# Shaping a minibinder against an N-acetyltransferase domain

The starting design was a helical minibinder of 66 residues, and its target was an N-acetyltransferase domain-containing protein.

Target sequence: MTLRLAEVTAADFDAAIDLKVHPAQEHLVAPVVKSLAEAFVYPGIAWPRLIFDGDRLVGFLMAFLDIDFAGDGTGTDIRSGLWRLNIAAGEQGRGYGRFAVEAVAAEIRRRGGNRLTATWHSGEDGPERFYLRLGFRLTGEMSGDQVVGELALD

Starting binder: MIPYTEKQKKELLRAYSALRKIALERAKKKDKEFYEKLAEKFDEWLKDALEEFGFTEEDYKKILKE

Predicted complex (target, then binder):
Amino acid sequence: MTLRLAEVTAADFDAAIDLKVHPAQEHLVAPVVKSLAEAFVYPGIAWPRLIFDGDRLVGFLMAFLDIDFAGDGTGTDIRSGLWRLNIAAGEQGRGYGRFAVEAVAAEIRRRGGNRLTATWHSGEDGPERFYLRLGFRLTGEMSGDQVVGELALD
Amino acid sequence: MIPYTEKQKKELLRAYSALRKIALERAKKKDKEFYEKLAEKFDEWLKDALEEFGFTEEDYKKILKE
């Protein structure tokens, strides 16, 4: 197993947008092409990456890095975190999600950050157990209909 | 929610509109059901974004002309 991240390039674009999560999980995460549209309007802050296991495309992640959530220029609520995580159908349960979170955490730490924010749907069919097992804690905040979790990076 | 500036909101709506059209064109050539579903999702996301950002249909029409 040789896990790595790669930037999305013109050569990889069609493979990236054709990446499909399991049908049962389609309601939990936007498809890659939506994320790439969002990255287009947030250059330098949105951090989209393909996940490869050797030569196999197994997933996609998008982080957001150092966004001012306070919106008032004070810098009192700067957040970085995991915006999207898409694991290819049939590739779940193989450690790719943990790798993705650890890779985003490493980039946040490289930039001097100490926490990783994520949001998720809290139902039993959602990813809450995955995030809690990785050490995320609920903040009590809501983002739309999703809960907000946070992972401390020591 | 990820915050957007007013310029970014408009550019995102333009990107979704363009990608919806591309999906419909691809549906004519390959993977019809997949791309028709994708176009429907972009329409849904456009409606959600207009509501979230506070844009009317008239605002949207103006944004597409810019």

The binder's N-terminal loop lay against target Y42 and the strand residues F64, I67 and W83. Its first helix ran along target V41, E38, A37, K34 and V33, and its second helix reached target P31, V33, K34, D18 and K20.

All structures and binding outcomes here were computed, and none was measured. Each design was made from, and compared with, the best one so far, called the parent sequence.

## 1. Positions 12 and 26

Substituting L to F at position 12 and R to I at position 26 sharply decreased predicted affinity. In helix 1, L12 had packed against target A37, E38 and V41, and R26 had formed a salt bridge with target D14. Isoleucine cannot pair with an acid, but the complex could not be modelled reliably, so the cause remained uncertain.

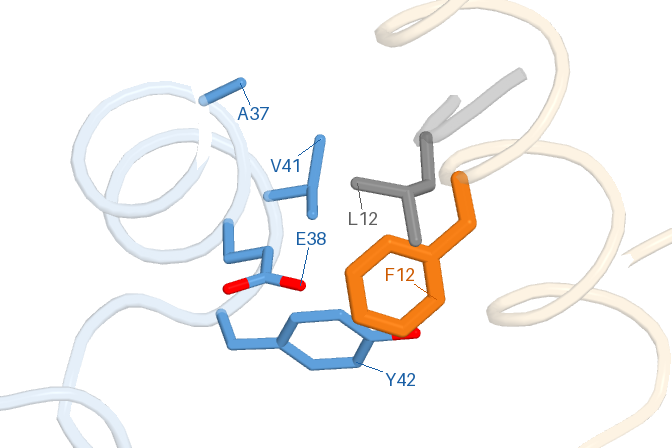
L to F at binder position 12 beside target A37, E38, V41 and Y42, with the old side chain gray, the new one orange and target residues blue. Each close-up shows one of several predicted models, with close polar atoms joined by dashes; the text goes by what most predictions agree on, which may be fewer bonds.

## 2. Positions 1 and 15

M to K at position 1 with A to V at position 15 was computed to be strongly favorable. Residue 1 kept its backbone hydrogen bond to target S143. In helix 1, A15 had only grazed target A37, whereas V15 packed against both A37 and F40, plausibly filling a small hydrophobic gap. This design became the parent sequence.

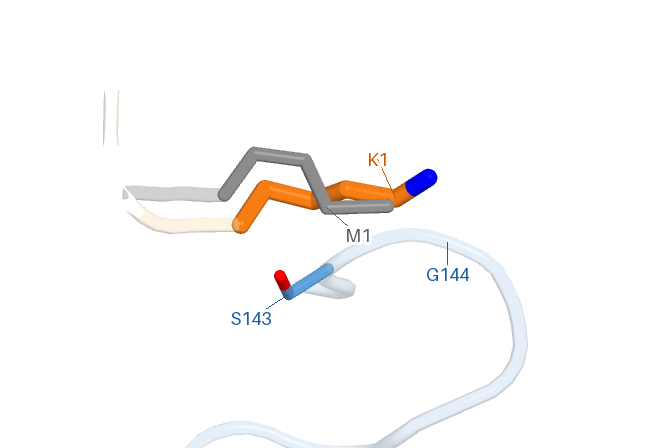
M to K at binder position 1, with target S143 and G144.

## 3. Positions 1 and 42

With K to L at position 1 and F to L at position 42, predicted affinity fell steeply. Residue 1 traded its hydrogen bond to target S143 for packing on target F69. In helix 2, F42 had rested on target V33, which the smaller leucine apparently could not reach. Either loss could have mattered.

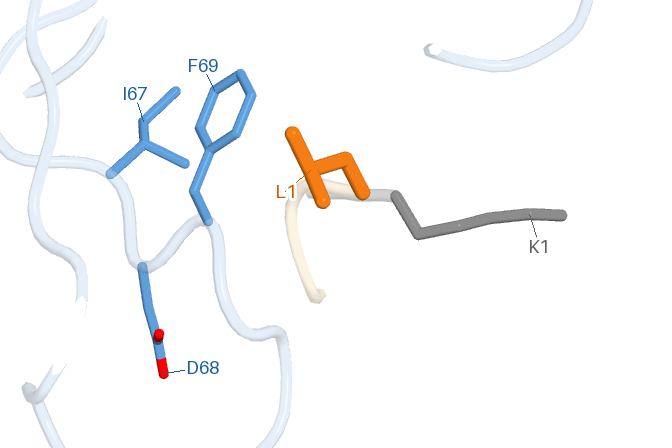
K to L at binder position 1 near target I67, D68 and F69, with the old binder laid onto the new pose.

## 4. Positions 8 and 45

Q to V at position 8 and W to Y at position 45 were together computed to be highly unfavorable. V8 lay against target V41 and Y42, but lacked the amide with which Q8 had hydrogen-bonded to the V41 backbone. In helix 2, the smaller ring of Y45 kept target P31 and K34 but lost V33. Binder Y4 also slipped off target V41.

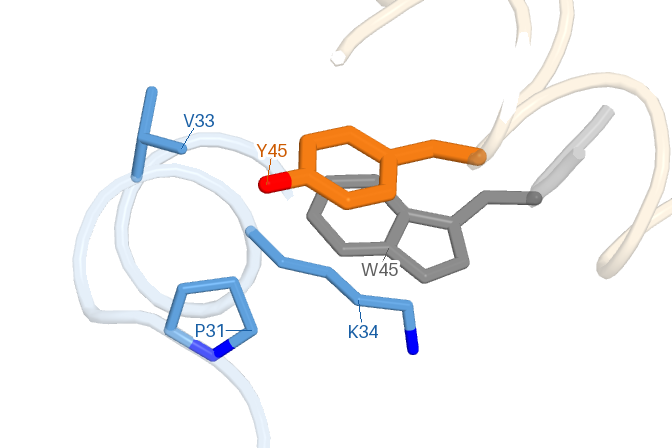
W to Y at binder position 45, with target P31, V33 and K34.

## 5. Positions 4 and 12

Predicted affinity was essentially unchanged by Y to V at position 4 and L to Y at position 12. The loop's Y4 had covered target V41 and Y42, while V4 only brushed Y42. Y12 left target A37 but packed on E38, V41 and Y42 and hydrogen-bonded to E38, perhaps making up for the missing ring. Binder Q8 lost its hydrogen bond, and the parent sequence was retained.

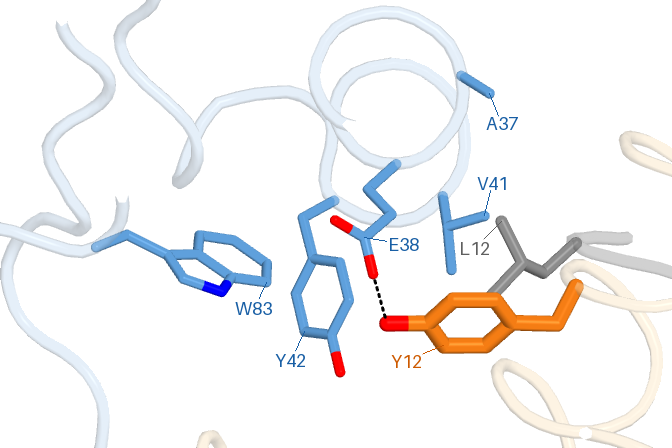
L to Y at binder position 12, with target A37, E38, V41, Y42 and W83.

## 6. Positions 4 and 35

Two Y to F substitutions, at positions 4 and 35, caused a large decrease in predicted affinity. F4 kept target V41 and Y42 and added W83. In helix 2, Y35 had lightly touched target D14 and I17, and F35 made no lasting contact. Each residue lost a hydroxyl, but the contact changes seemed too small to explain the result.

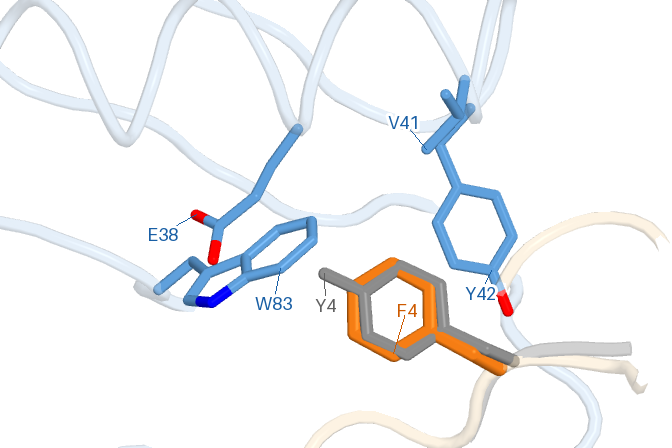
Y to F at binder position 4, with target E38, V41, Y42 and W83.

## 7. Positions 12 and 16

Pairing L to F at position 12 with Y to R at position 16 was computed to be very unfavorable. No trustworthy pose emerged. Y16 had packed on target K34 and A37, so arginine may have brought a positive charge too near that lysine. F12 had now appeared in two large decreases, though the tolerance of Y12 argued against bulk alone as the reason.

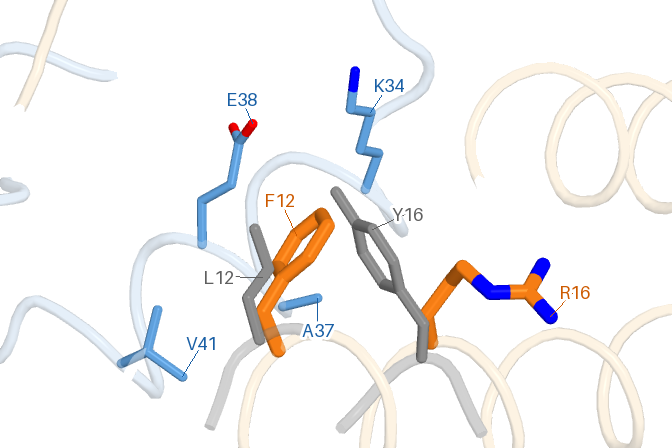
L to F at binder position 12 and Y to R at position 16, with target K34, A37, E38 and V41.

## 8. Positions 11 and 34

Predicted affinity dropped markedly after E to A at position 11 and F to L at position 34. E11 had packed on target V41, probably through its nonpolar stem, and alanine scarcely reached it. F34 had skimmed target I17, D18 and K20, whereas L34 held no contact. Binder L12 also lost target A37, and binder R26 lost its salt bridge.

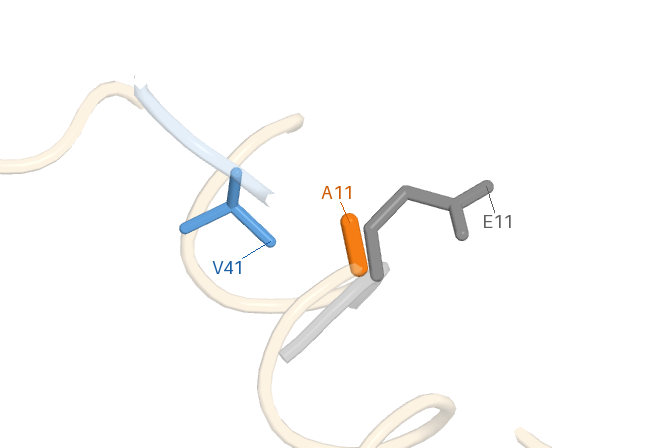
E to A at binder position 11, with target V41.

## 9. Positions 2 and 4

I to M at position 2 with Y to H at position 4 greatly decreased predicted affinity. The branched I2 had nestled among target Y42, F64, I67 and W83, of which M2 kept only the last two. H4 replaced hydrophobic packing with a hydrogen bond to target Y42. Binder P3 and Q8 lost their hydrogen bonds, suggesting that the whole N-terminal segment had loosened.

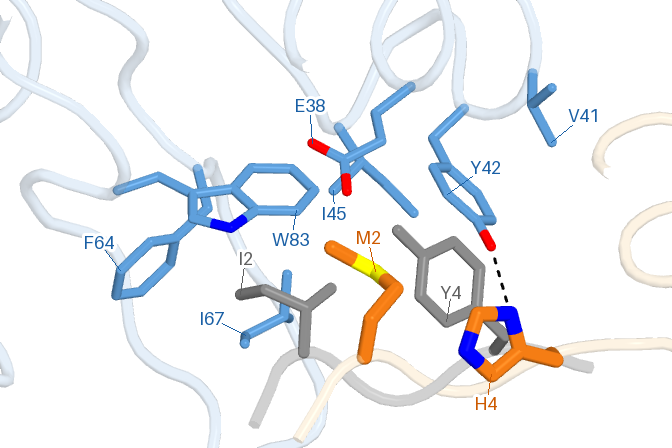
I to M at binder position 2 and Y to H at position 4, with target V41, Y42, F64, I67 and W83 among the residues drawn.

## 10. Positions 1 and 26

The combination of K to H at position 1 and R to K at position 26 was computed to be strongly unfavorable. H1 preserved the backbone hydrogen bond to target S143. K26 remained positive, but in this model it did not keep arginine's salt bridge to target D14. Binder L12 lost target A37 as well.

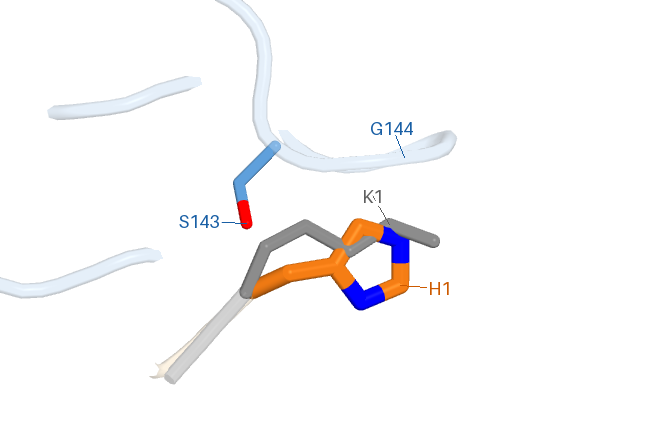
K to H at binder position 1, with target S143 and G144.

## 11. Positions 15 and 61

V to A at position 15 and K to E at position 61 lowered predicted affinity substantially. A15 lost target F40 and hardly touched A37, while position 61, in helix 3, had no steady target contact either way. New contacts elsewhere, including a salt bridge from binder K30 to target D18, did not compensate. Read with design 2, this pointed to valine's packing, although an effect of the charge reversal could not be excluded.

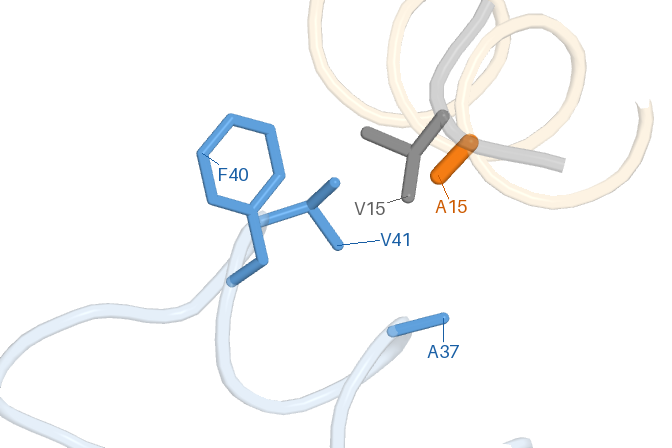
V to A at binder position 15, with target A37, F40 and V41.

## 12. Positions 4 and 42

A large decrease in predicted affinity followed Y to F at position 4 and F to Q at position 42. F4 again added target W83. The polar Q42 made only glancing contact with the hydrophobic target V33, echoing the loss seen with leucine. Binder K30 paired with target D18, but binder D31 also approached that acid, a possible source of repulsion.

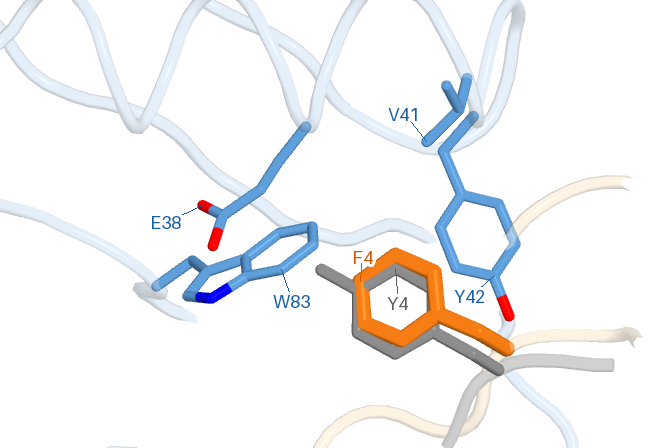
Y to F at binder position 4, with target E38, V41, Y42 and W83.

## 13. Positions 23 and 34

Predicted affinity increased with A to M at position 23 and F to Y at position 34. A23, in helix 1, had made no stable contact, but the longer methionine reached target V33. Y34 packed on target K20 and hydrogen-bonded to the backbone of target I17, a bond phenylalanine's ring could not make. Either gain may have helped, and both substitutions passed into the new parent sequence.

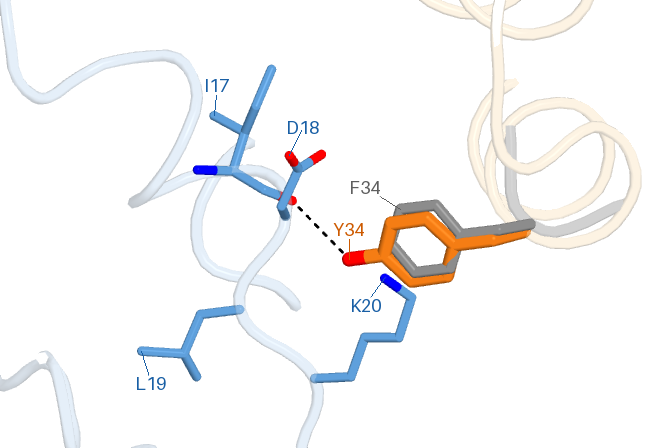
F to Y at binder position 34 near target I17, D18, L19 and K20, with the old binder laid onto the new pose.

## 14. Positions 11 and 23

E to D at position 11 with M to K at position 23 was computed to be severely unfavorable. The pose was too uncertain to interpret. E11 had packed on target F40 and V41, and M23 on target V33. A shorter acid and a newly charged side chain might each suit those nonpolar surfaces poorly.

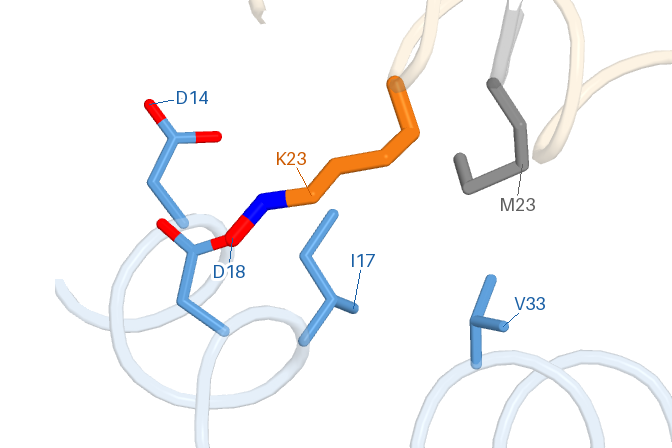
M to K at binder position 23, with target D14, I17, D18 and V33.

## 15. Positions 11 and 37

After E to F at position 11 and K to E at position 37, predicted affinity decreased. F11 packed on target F40 and V41, just as glutamate had. In helix 2, K37 had formed a salt bridge with target E26, so E37 put like charges close together. That repulsion was a plausible cause, though binder I2 and L12 also lost some packing.

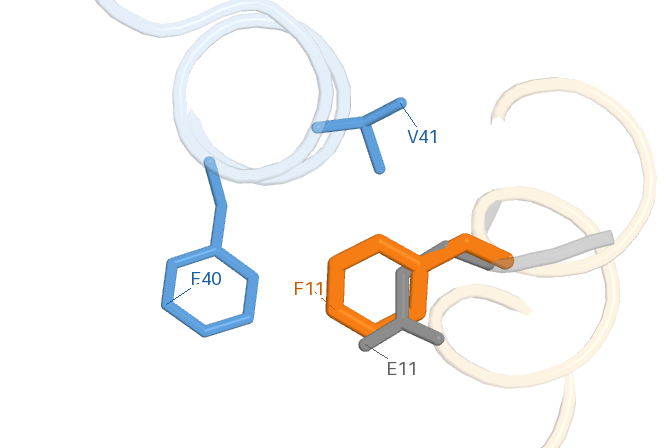
E to F at binder position 11, with target F40 and V41.

## 16. Positions 16 and 42

Y to L at position 16 and F to Y at position 42 brought a steep decrease in predicted affinity. No dependable pose was obtained. Y16 had hydrogen-bonded to target K34 and packed on K34 and A37, and leucine offered neither ring nor hydroxyl. Position 42 gained a hydroxyl that may have been unwelcome beside target V33.

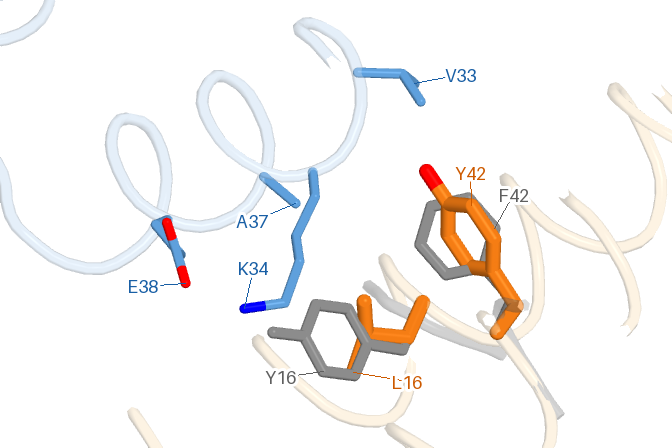
Y to L at binder position 16 and F to Y at position 42, with target V33, K34, A37 and E38.

## 17. Positions 26 and 46

R to K at position 26 together with L to I at position 46 was computed to be favorable, and both were kept. Unlike in design 10, K26 retained the salt bridge to target D14. It also still packed on target I17, but gave up arginine's bridge to target D18. Position 46, in helix 2, stayed off the interface, and two other salt bridges disappeared, so the contacts did not explain the gain.

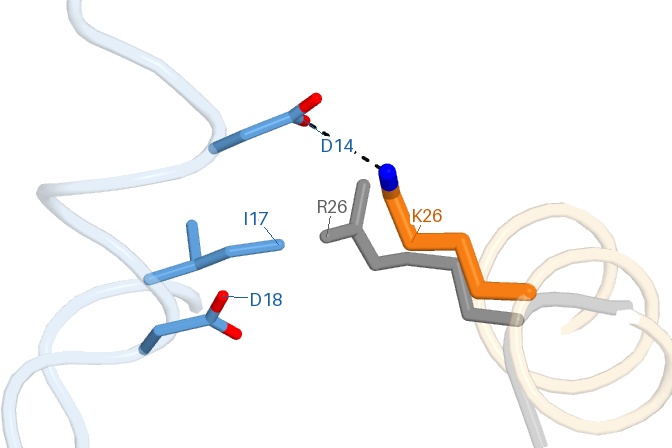
R to K at binder position 26, with target D14, I17 and D18.

## What the predictions favored

Design 17 was the best overall, with a confidently modelled interface and a predicted affinity far above that of the start. It carried K1, V15, M23, K26, Y34 and I46.

Final binder: KIPYTEKQKKELLRVYSALRKIMLEKAKKKDKEYYEKLAEKFDEWIKDALEEFGFTEEDYKKILKE

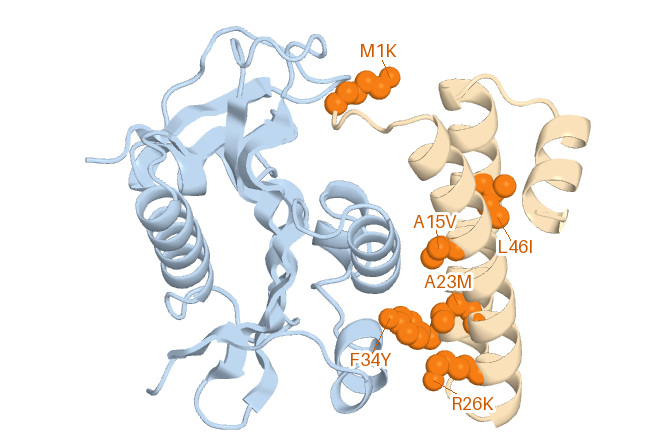
The final complex, with the target pale blue, the binder pale orange and side chains that differ from the start as orange spheres.

Because substitutions came in pairs, each preference was an inference. At the N-terminus, the predictions favored a branched hydrophobe, I2, in the target patch of Y42, F64, I67, F69 and W83. Beside it, binder Y4 and L12 covered target V41, and binder P3 and Q8 supplied hydrogen bonds, although V4 with Y12 did about as well.

Along the target helix, the predictions favored a long side chain at binder position 11, valine at 15 against target A37 and F40, and tyrosine at 16 against target K34. Binder L19, L38, F42 and W45 formed a hydrophobic cover over target P31 and V33. At the polar edge, binder M23 ended on target I17, a positive residue at 26 paired with target D14, and tyrosines at 34 and 35 hydrogen-bonded to the target's I17 backbone and D18.

The changes to avoid, on these predictions, were shortening binder residues 11 or 15, replacing the aromatics at 16, 42 or 45, and placing phenylalanine at 4 or 12. The same caution applied to putting a charge at binder position 23 or an acid near target D18 or E26.